# A nanobody on a NIPSNAP domain-containing protein, residue by residue

The target is a NIPSNAP domain-containing protein from a Chloroflexota bacterium.

Target sequence: MAIVHRRTFFGKPGEGDKIIALLKQGEKLFIKFGMKYKARILSDYNSGRTDRIIWEWEVSSLGQLDADMEKAMKDPKAGAEFGAWFGKLTPLITHAEVDNLAVK

Starting nanobody, numbered sequentially along the chain shown: QVQLQESGGGLVQAGGSLRLSCAASAADIRVYGMGWYRQAPGKERAAAAAAGWDGTTKAADSVKGRFTISRDNAKNTVYLQMNSLKPEDTAVYYCAAKLWFSDEYRYWGQGTQVTVSS

In silico complex, binder last:
């Protein structure tokens, strides 16, 4: 069974494009440390949800997602690079939300 | 894996204040959601407050307005400011961490005792 792990980033006014750019960088960063998933980045298209950016990963299980991240974090370089990336992202958003959705 | 060490517990009179600290080591807390849990005598461990990796915070209804969680990523430390303490706040307080996309707190400190006397 496939699961879509969806994160919605609620950007501060005007920050949507910066968030998109950071997510593209983040996707490469996570792949570098072995977290390669079928993924997409979605933005609002004329529905009034300005600066709301969605990042989705398709995973086989949430347990595998957790295991992959724990494995990646054994490398000190991964922790440092993820930490720096989160440090750039956090000031651009008010909050984030997670949905885990089953593919039927 | 992240290691957590609580400090700042002790005995305090009702109405008083106390600030708990949780020093993290072996990992950068920016990749973690952080939380404070407490376990009162004869009770199950329960959430008191949480600080998301995204900077958002929450507090349990029983402590809302009195307890404030904060995080200082530069010092790799999380705090719990406890004001207007009541005897029912007496508990062992635990610092906990979870990876940013995880639903499960997997990393725990040893706990620090807070005792509120009337």
């Amino acid at each position: 069974m496939a699961i879509v792990h969806r994160r919605t980033f609620f950007g501060k006014p005007g920050e949507g494009d910066k968030i998109i750019a950071l997510l593209k960088q983040g996707e490469k960063l996570f792949i570098k440390f072995g977290m390669k998933y079928k993924a997409r980045i979605l933005s609002d298209y004329n529905s009034g949800r300005t600066d709301r950016i969605i990042w989705e990963w398709e995973v086989s299980s949430l347990g595998q997602l957790d295991a992959d991240m724990e494995k990646a974090m054994k490398d000190p370089k991964a922790g440092a690079e993820f930490g720096a990336w989160f440090g750039k992202l956090t000031p651009l958003i008010t909050h984030a939300e997670v949905d885990n959705l089953a593919v039927k | 894996q992240v290691q957590l060490q609580e400090s700042g517990g002790g005995l305090v009179q009702a109405g008083g204040s106390l600030r708990l600290s949780c020093a993290a080591s072996a990992a950068d807390i920016r990749v973690y959601g952080m939380g404070w849990y407490r376990q009162a005598p004869g009770k199950e461990r329960a959430a008191a407050a949480a600080a998301g990796w995204d900077g958002t915070t929450k507090a349990a209804d029983s402590v809302k307005g009195r307890f404030t969680i904060s995080r200082d990523n530069a010092k790799n430390t999380v705090y719990l400011q406890m004001n207007s303490l009541k005897p029912e706040d007496t508990a062992v307080y635990y610092c906990a961490a979870k990876l940013w996309f995880s639903d499960e707190y997997r990393y725990w400190g040893q706990g620090t005792q807070v005792t509120v006397s009337s």

Every structure and every binding outcome below comes from computation; none was measured.

## CDR3, positions 99 to 103

The starting nanobody is the first working design, and the first variant carries L99→F. Scoring of this mutation against the target places it far above the working design, as a prediction. Position 99 lies in CDR3, where the binder's L99 touches only M69 on a target helix. F99 reaches M69, E70 and M73 along that helix, and the binder's Y32 now meets M73 as well. The likely reason is size: a larger nonpolar ring covers more of a largely greasy surface. F99 is carried forward.

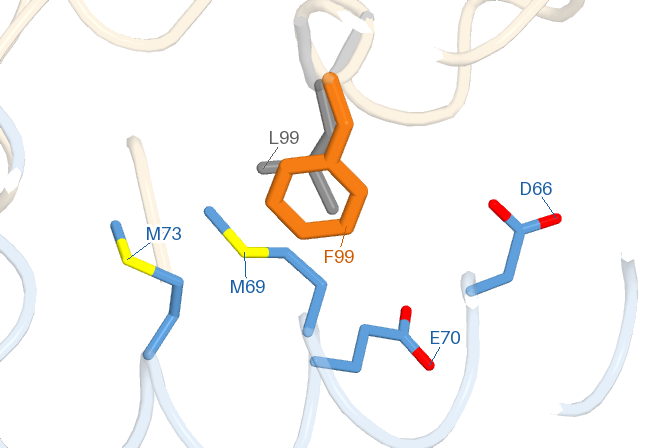
Close-up of L99→F, with the old side chain in gray, the new one in orange and the target's D66, M69, E70 and M73 in blue. Dashes in these pictures mark polar contacts in a single prediction; the text follows the consensus of the predictions, so the two can differ.

The next variant combines F101→D and D103→T, both in CDR3. Introduced into this binder, the pair is a predicted improvement for binding. F101 had rested on the target's L65, D66 and M69; D101 turns to R7 and V98 on the strands and forms a salt bridge with R7. D103 had no lasting contact, whereas T103 hydrogen-bonds to the target's D66 through both backbone and side chain. R106 of the binder loses its own salt bridge with D66, while F99 now reaches F30, F82 and F86. Opposite charges meeting at R7 probably help, but this variant cannot divide the credit between the two mutations. Both are carried forward.

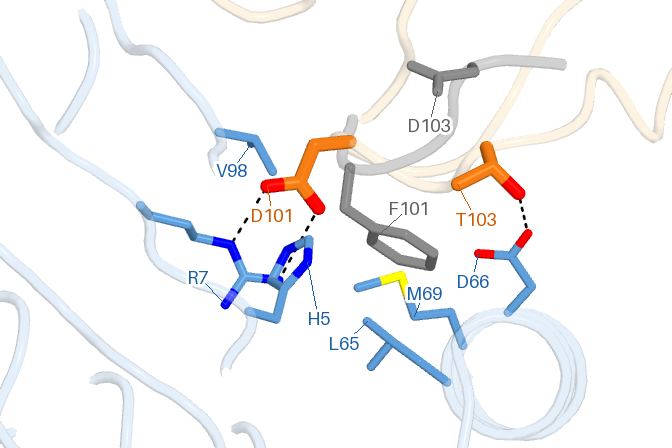
Close-up of F101→D and D103→T, with the target's H5, R7, L65, D66, M69 and V98.

Now F99→Y and W100→F are made together. Against the target, this variant is predicted to perform far worse than the working design. F99 sits among F30, M69, M73, F82 and F86 of the target; Y99 keeps the two methionines, touches E70, and loses all three phenylalanines. W100 beside it covers R7, F30, W55, W57, M69 and F86, and F100 gives up both tryptophans. T103 also drops its contacts with D66, though D101 gains a hydrogen bond to H5. A polar hydroxyl at 99 and a smaller ring at 100 both plausibly weaken a nonpolar contact, and the two effects cannot be separated here. The working design stays as it was.

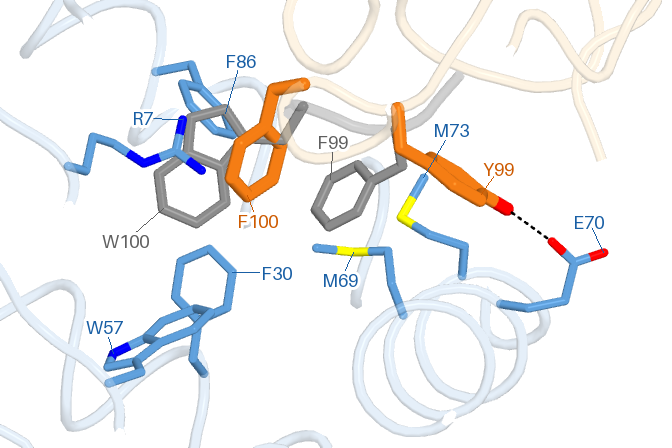
Close-up of F99→Y and W100→F, with the target's R7, F30, W57, M69, E70, M73 and F86.

R30→N in CDR1 is paired with T103→Y in CDR3. Scoring of the pair against the target places it level with the working design, again by computation. R30 only grazes the target around G83, F86 and G87, while N30 hydrogen-bonds to the backbone of G83. At 103, the tyrosine keeps the backbone hydrogen bond to D66 but loses the one made by threonine's side chain. One polar contact gained and one lost may roughly cancel, though the pairing hides the separate effects. Neither mutation is adopted.

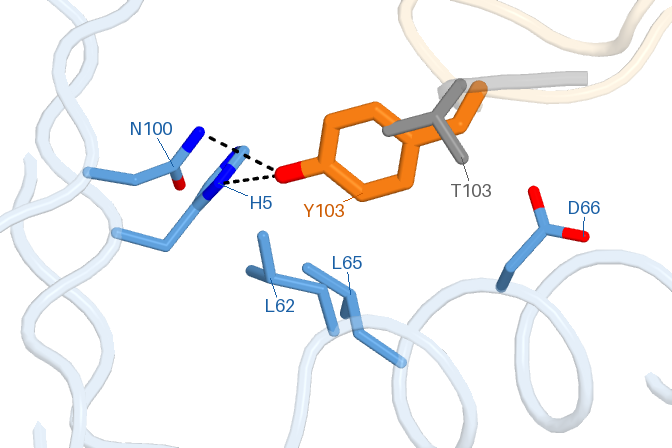
Close-up of T103→Y, with the target's H5, L62, L65, D66 and N100.

## CDR1, position 31

V31→P changes a CDR1 residue that faces the target's helices. Introduced into this binder, it is a predicted improvement for binding. V31 touches F82 and F86; P31 keeps both and adds G83, and the neighbouring Y32 regains contact with M73. Proline is compact, nonpolar and rigid, so it may suit this greasy patch while holding the loop in a favorable shape. P31 joins F99, D101 and T103 in the working design.

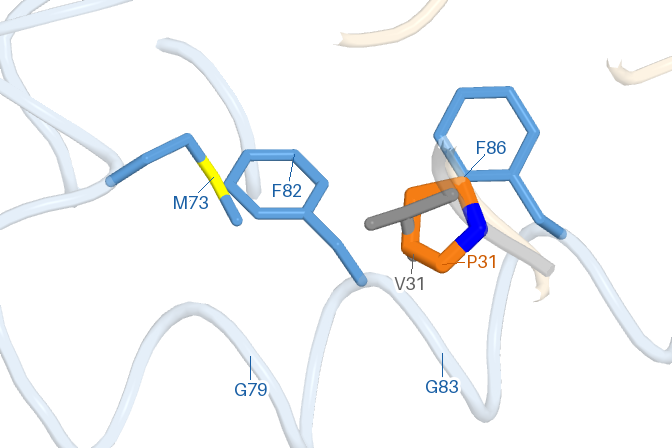
Close-up of V31→P, with the target's M73, G79, F82, G83 and F86.

## CDR3, position 101

D101→N swaps a carboxylate for an amide of nearly the same size. Against the target, the D101→N variant is predicted to perform far worse than the working design. D101 forms a salt bridge with R7, hydrogen-bonds to H5 and also touches V98, all on the target's strands. N101 keeps only V98. Since size hardly changes, the lost negative charge opposite R7 is the probable cause. D101 stays.

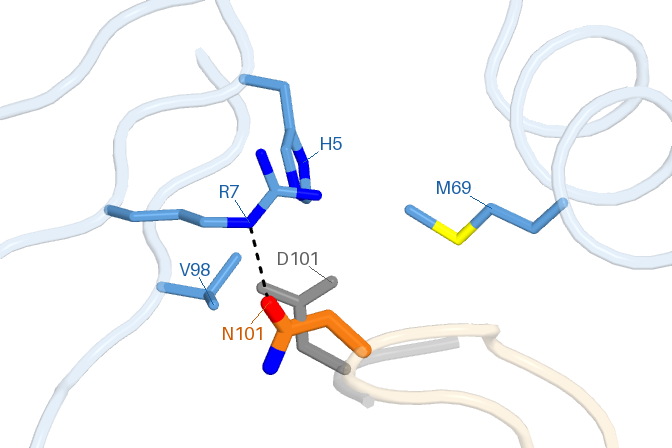
Close-up of D101→N, with the target's H5, R7, M69 and V98.

D101→S tests a smaller, uncharged side chain at the same place. Scoring of this mutation against the target places it below the working design, a plain predicted loss but a lesser one than with asparagine. S101 gives up H5, R7 and V98 and touches L65 instead. Elsewhere, W53 loses T90 and F99 loses F30 and F82, while Q1 and the backbone of W100 gain hydrogen bonds to the target, at the backbone of E70 and at R7. The missing charge again fits the loss; why serine fares better than asparagine is not clear from the contacts. D101 is kept.

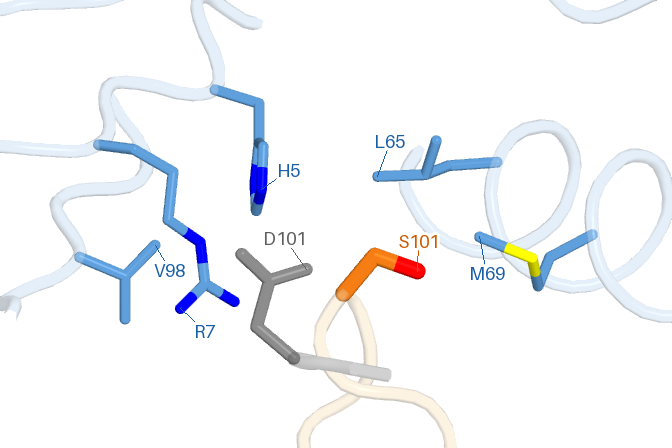
Close-up of D101→S, with the target's H5, R7, L65, M69 and V98.

W53→N in CDR2 comes together with D101→F. Introduced into this binder, the pair is a large predicted setback for binding. W53 spreads over F9, F86, L89, T90, I93 and A96 of the target, and N53 retains only F86. F101 abandons R7 and H5 for F30, W57 and M69. Contacts at neighbouring positions shrink too: P31 loses F86, and F99 loses both F30 and F86. A small polar side chain is a poor substitute for a broad aromatic one on a nonpolar surface, and the charge facing R7 is gone as well, but the share owed to each mutation remains unknown. Both original residues stay.

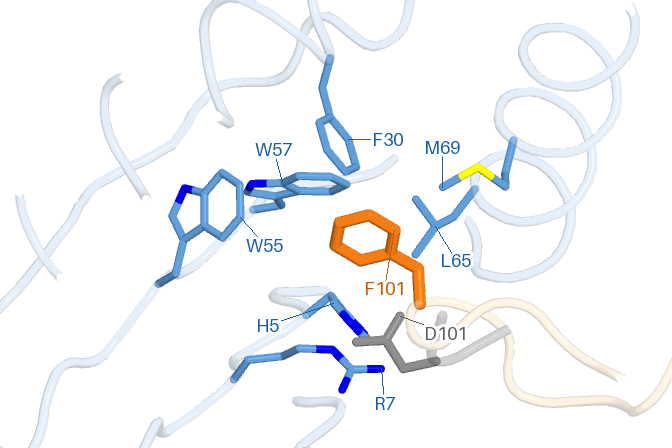
Close-up of D101→F, with the target's H5, R7, F30, W55, W57, L65 and M69.

## CDR1, positions 31 and 32

Y32→H exchanges one ring for a smaller, more polar one. Against the target, the Y32→H variant is predicted to perform on par with the working design. Y32 has a single contact, with M73 on the target helix, and H32 merely brushes the same residue. With so little contact at stake, the identity of this side chain probably matters little. Y32 is retained.

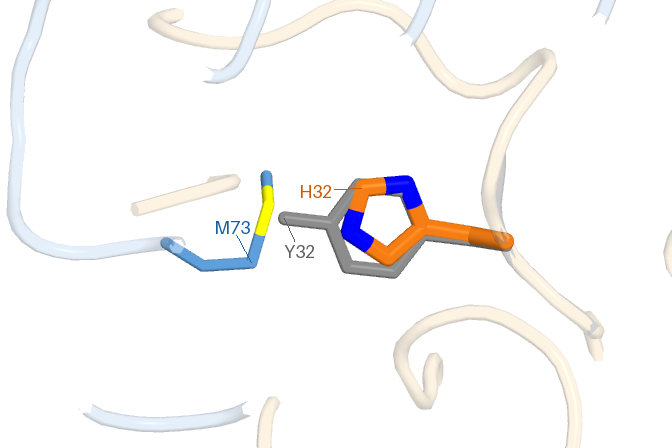
Close-up of Y32→H, with the target's M73.

P31→E places a charged side chain beside the target's phenylalanines. Scoring of this mutation against the target places it far below the working design, as a prediction. The contact pattern alone would not suggest this: E31 still touches F82 and F86, adds G79, and hydrogen-bonds to the backbone of G83, while W100 picks up W85. The probable cost is burying a negative charge against a nonpolar patch, which one hydrogen bond need not repay. P31 remains.

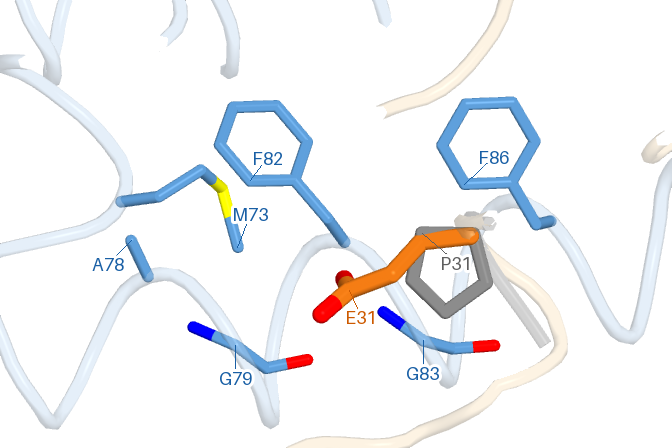
Close-up of P31→E, with the target's M73, A78, G79, F82, G83 and F86.

## CDR1 and CDR3 together

R30→G in CDR1 is combined with R106→D in CDR3. Introduced into this binder, the pair is a predicted setback for binding. R30 hydrogen-bonds to the backbone of the target's G83, and G30 has no side chain with which to do so. R106 rests against E70; D106 puts a second negative charge near that glutamate. T56 in CDR2 also loses H95. Repulsion at E70 is a reasonable suspect, but the lost arginine at 30 may contribute, and nothing here separates them. Both arginines stay.

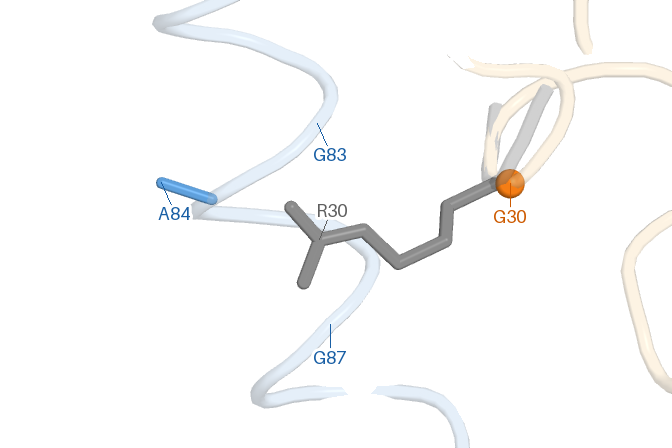
Close-up of R30→G, with the target's G83, A84 and G87.

F99→Y and W100→F return as a pair, this time with P31 in the background. Against the target, this variant is again predicted to perform far worse than the working design. As before, Y99 loses F30, F82 and F86, F100 loses W55 and W57, and the side-chain hydrogen bond from T103 to D66 disappears. The same inference holds: a hydroxyl and a smaller ring suit this nonpolar surface less well, with the blame still shared. F99 and W100 remain.

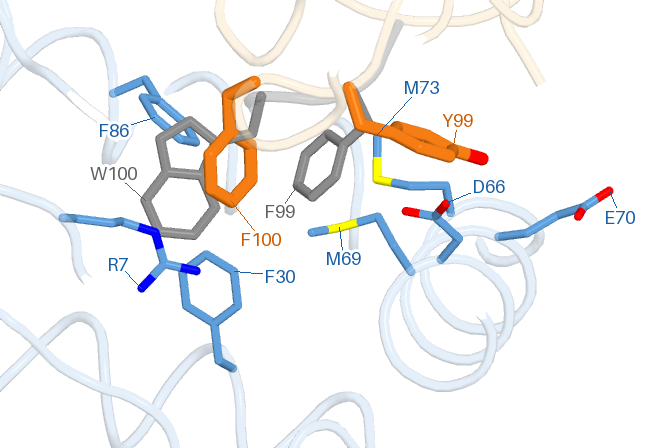
Close-up of F99→Y and W100→F, with the target's R7, F30, D66, M69, E70, M73 and F86.

D28→W puts a large aromatic ring near the start of CDR1. Scoring of this mutation against the target places it below the working design, by prediction. D28 barely meets G79 and G83, whereas W28 lies against G79, A80 and G83. Yet R30 loses its hydrogen bond to the backbone of G83. The bulky ring may disturb its neighbour more than its own contacts repay. D28 is kept.

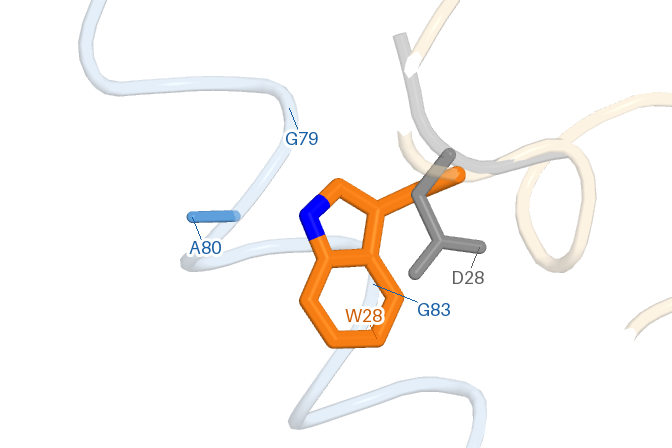
Close-up of D28→W, with the target's G79, A80 and G83.

Y107→V trims a side chain at the far end of CDR3. Introduced into this binder, it is predicted to be a neutral change for binding. Y107 only skims E70 and M73 in the working design, and V107 reaches nothing steadily. T56 loses H95 here too, without visible cost. A residue with so little contact probably has little to lose. Y107 stays.

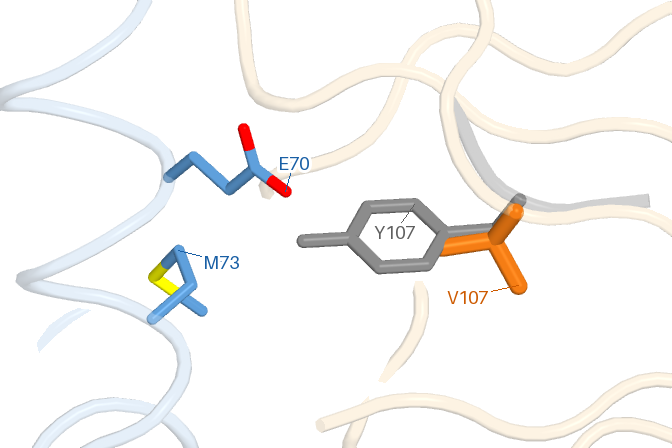
Close-up of Y107→V, with the target's E70 and M73.

## CDR2, position 54

D54→G removes an entire side chain from CDR2. Against the target, the D54→G variant is predicted to perform far worse than the working design. D54 touches H95 and hydrogen-bonds to the backbone of A96 on a target strand. G54 has only fleeting contact with T90 and T94, and T56 loses H95 as well. The missing polar anchor at A96 is the likeliest explanation, since glycine has no side chain to replace it. D54 is retained.

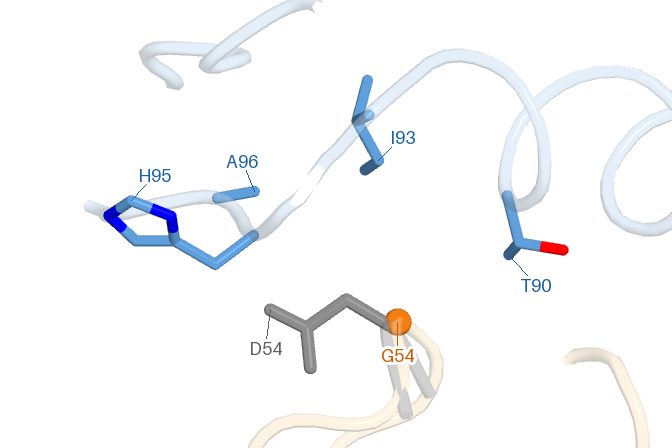
Close-up of D54→G, with the target's T90, I93, H95 and A96.

## CDR1 and CDR3 at the target's helices

P31→Y tries a large aromatic side chain at the CDR1 position. Scoring of this mutation against the target places it far below the working design, as a prediction. Y31 touches M73, G79, G83 and F86, but loses F82 and displaces Y32 from M73. In CDR3, E104 comes close to D66, a residue of like charge. The tyrosine is probably too bulky for a spot that proline fills neatly. P31 stays.

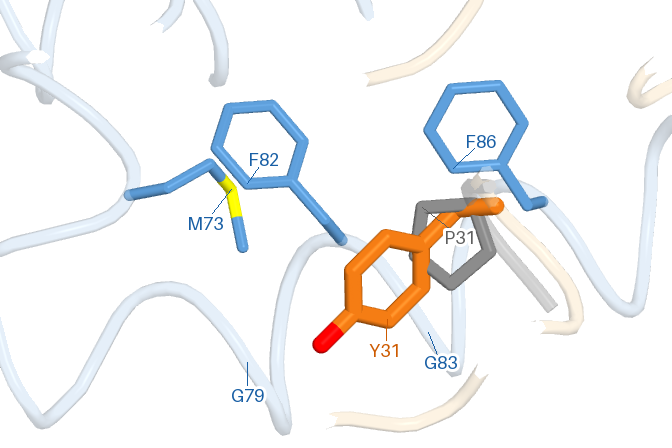
Close-up of P31→Y, with the target's M73, G79, F82, G83 and F86.

F99→M replaces the ring with a flexible, nonpolar chain. Introduced into this binder, it is a large predicted setback for binding. M99 keeps M69 and touches E70, but F30, M73, F82 and F86 are all lost. W100 also withdraws from W55 and W57, and T56 from H95. Because methionine is itself nonpolar, the loss suggests that the flat aromatic ring matters here, beyond greasiness alone. F99 stays.

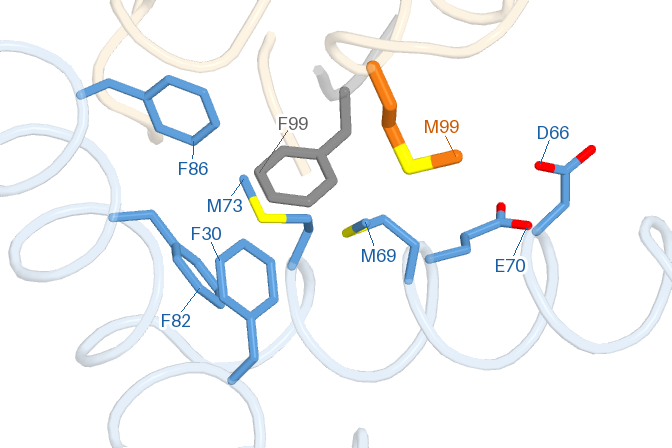
Close-up of F99→M, with the target's F30, D66, M69, E70, M73, F82 and F86.

The best design overall therefore carries V31→P, L99→F, F101→D and D103→T, and is predicted to bind far better than the starting nanobody.

Final nanobody: QVQLQESGGGLVQAGGSLRLSCAASAADIRPYGMGWYRQAPGKERAAAAAAGWDGTTKAADSVKGRFTISRDNAKNTVYLQMNSLKPEDTAVYYCAAKFWDSTEYRYWGQGTQVTVSS

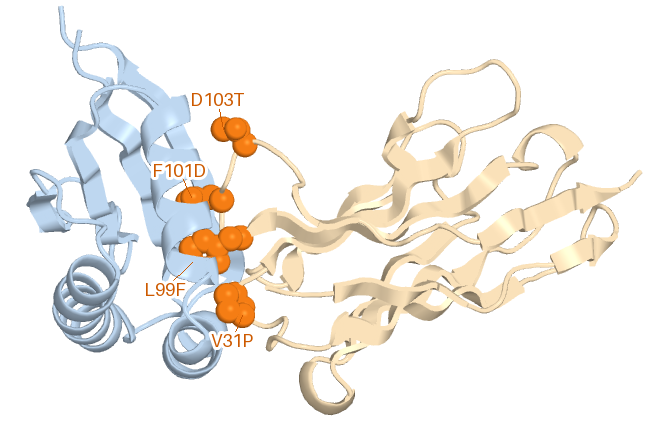
The whole final complex, with the target in pale blue, the binder in pale orange and the side chains that differ from the start as orange spheres.

## What this target wants from a binder

The predictions favor a nonpolar, aromatic center flanked by a few well-placed polar contacts. At 99, phenylalanine is preferred among the target's F30, M69, M73, F82 and F86: leucine and methionine both fare worse alone, and tyrosine fares worse alongside W100→F. Broad tryptophans at 100 and 53 appear valuable, though each was changed only together with another residue.

At 31, the predictions favor something compact and nonpolar. Proline is preferred to valine, and both glutamate's charge and tyrosine's bulk are costly.

Facing the strands, an aspartate at 101 suits R7 and H5, and losing its charge is costly even when size is kept. An aspartate at 54 anchors the backbone of A96. T103 contacts D66, but its own contribution was never isolated.

Positions 32 and 107 look tolerant. Near D66 and E70, adding negative charge is best avoided, with some doubt because R106→D was tried only with R30→G. Finally, more contact is not always better: glutamate at 31 and tryptophan at 28 both gain contacts and are still predicted to weaken binding.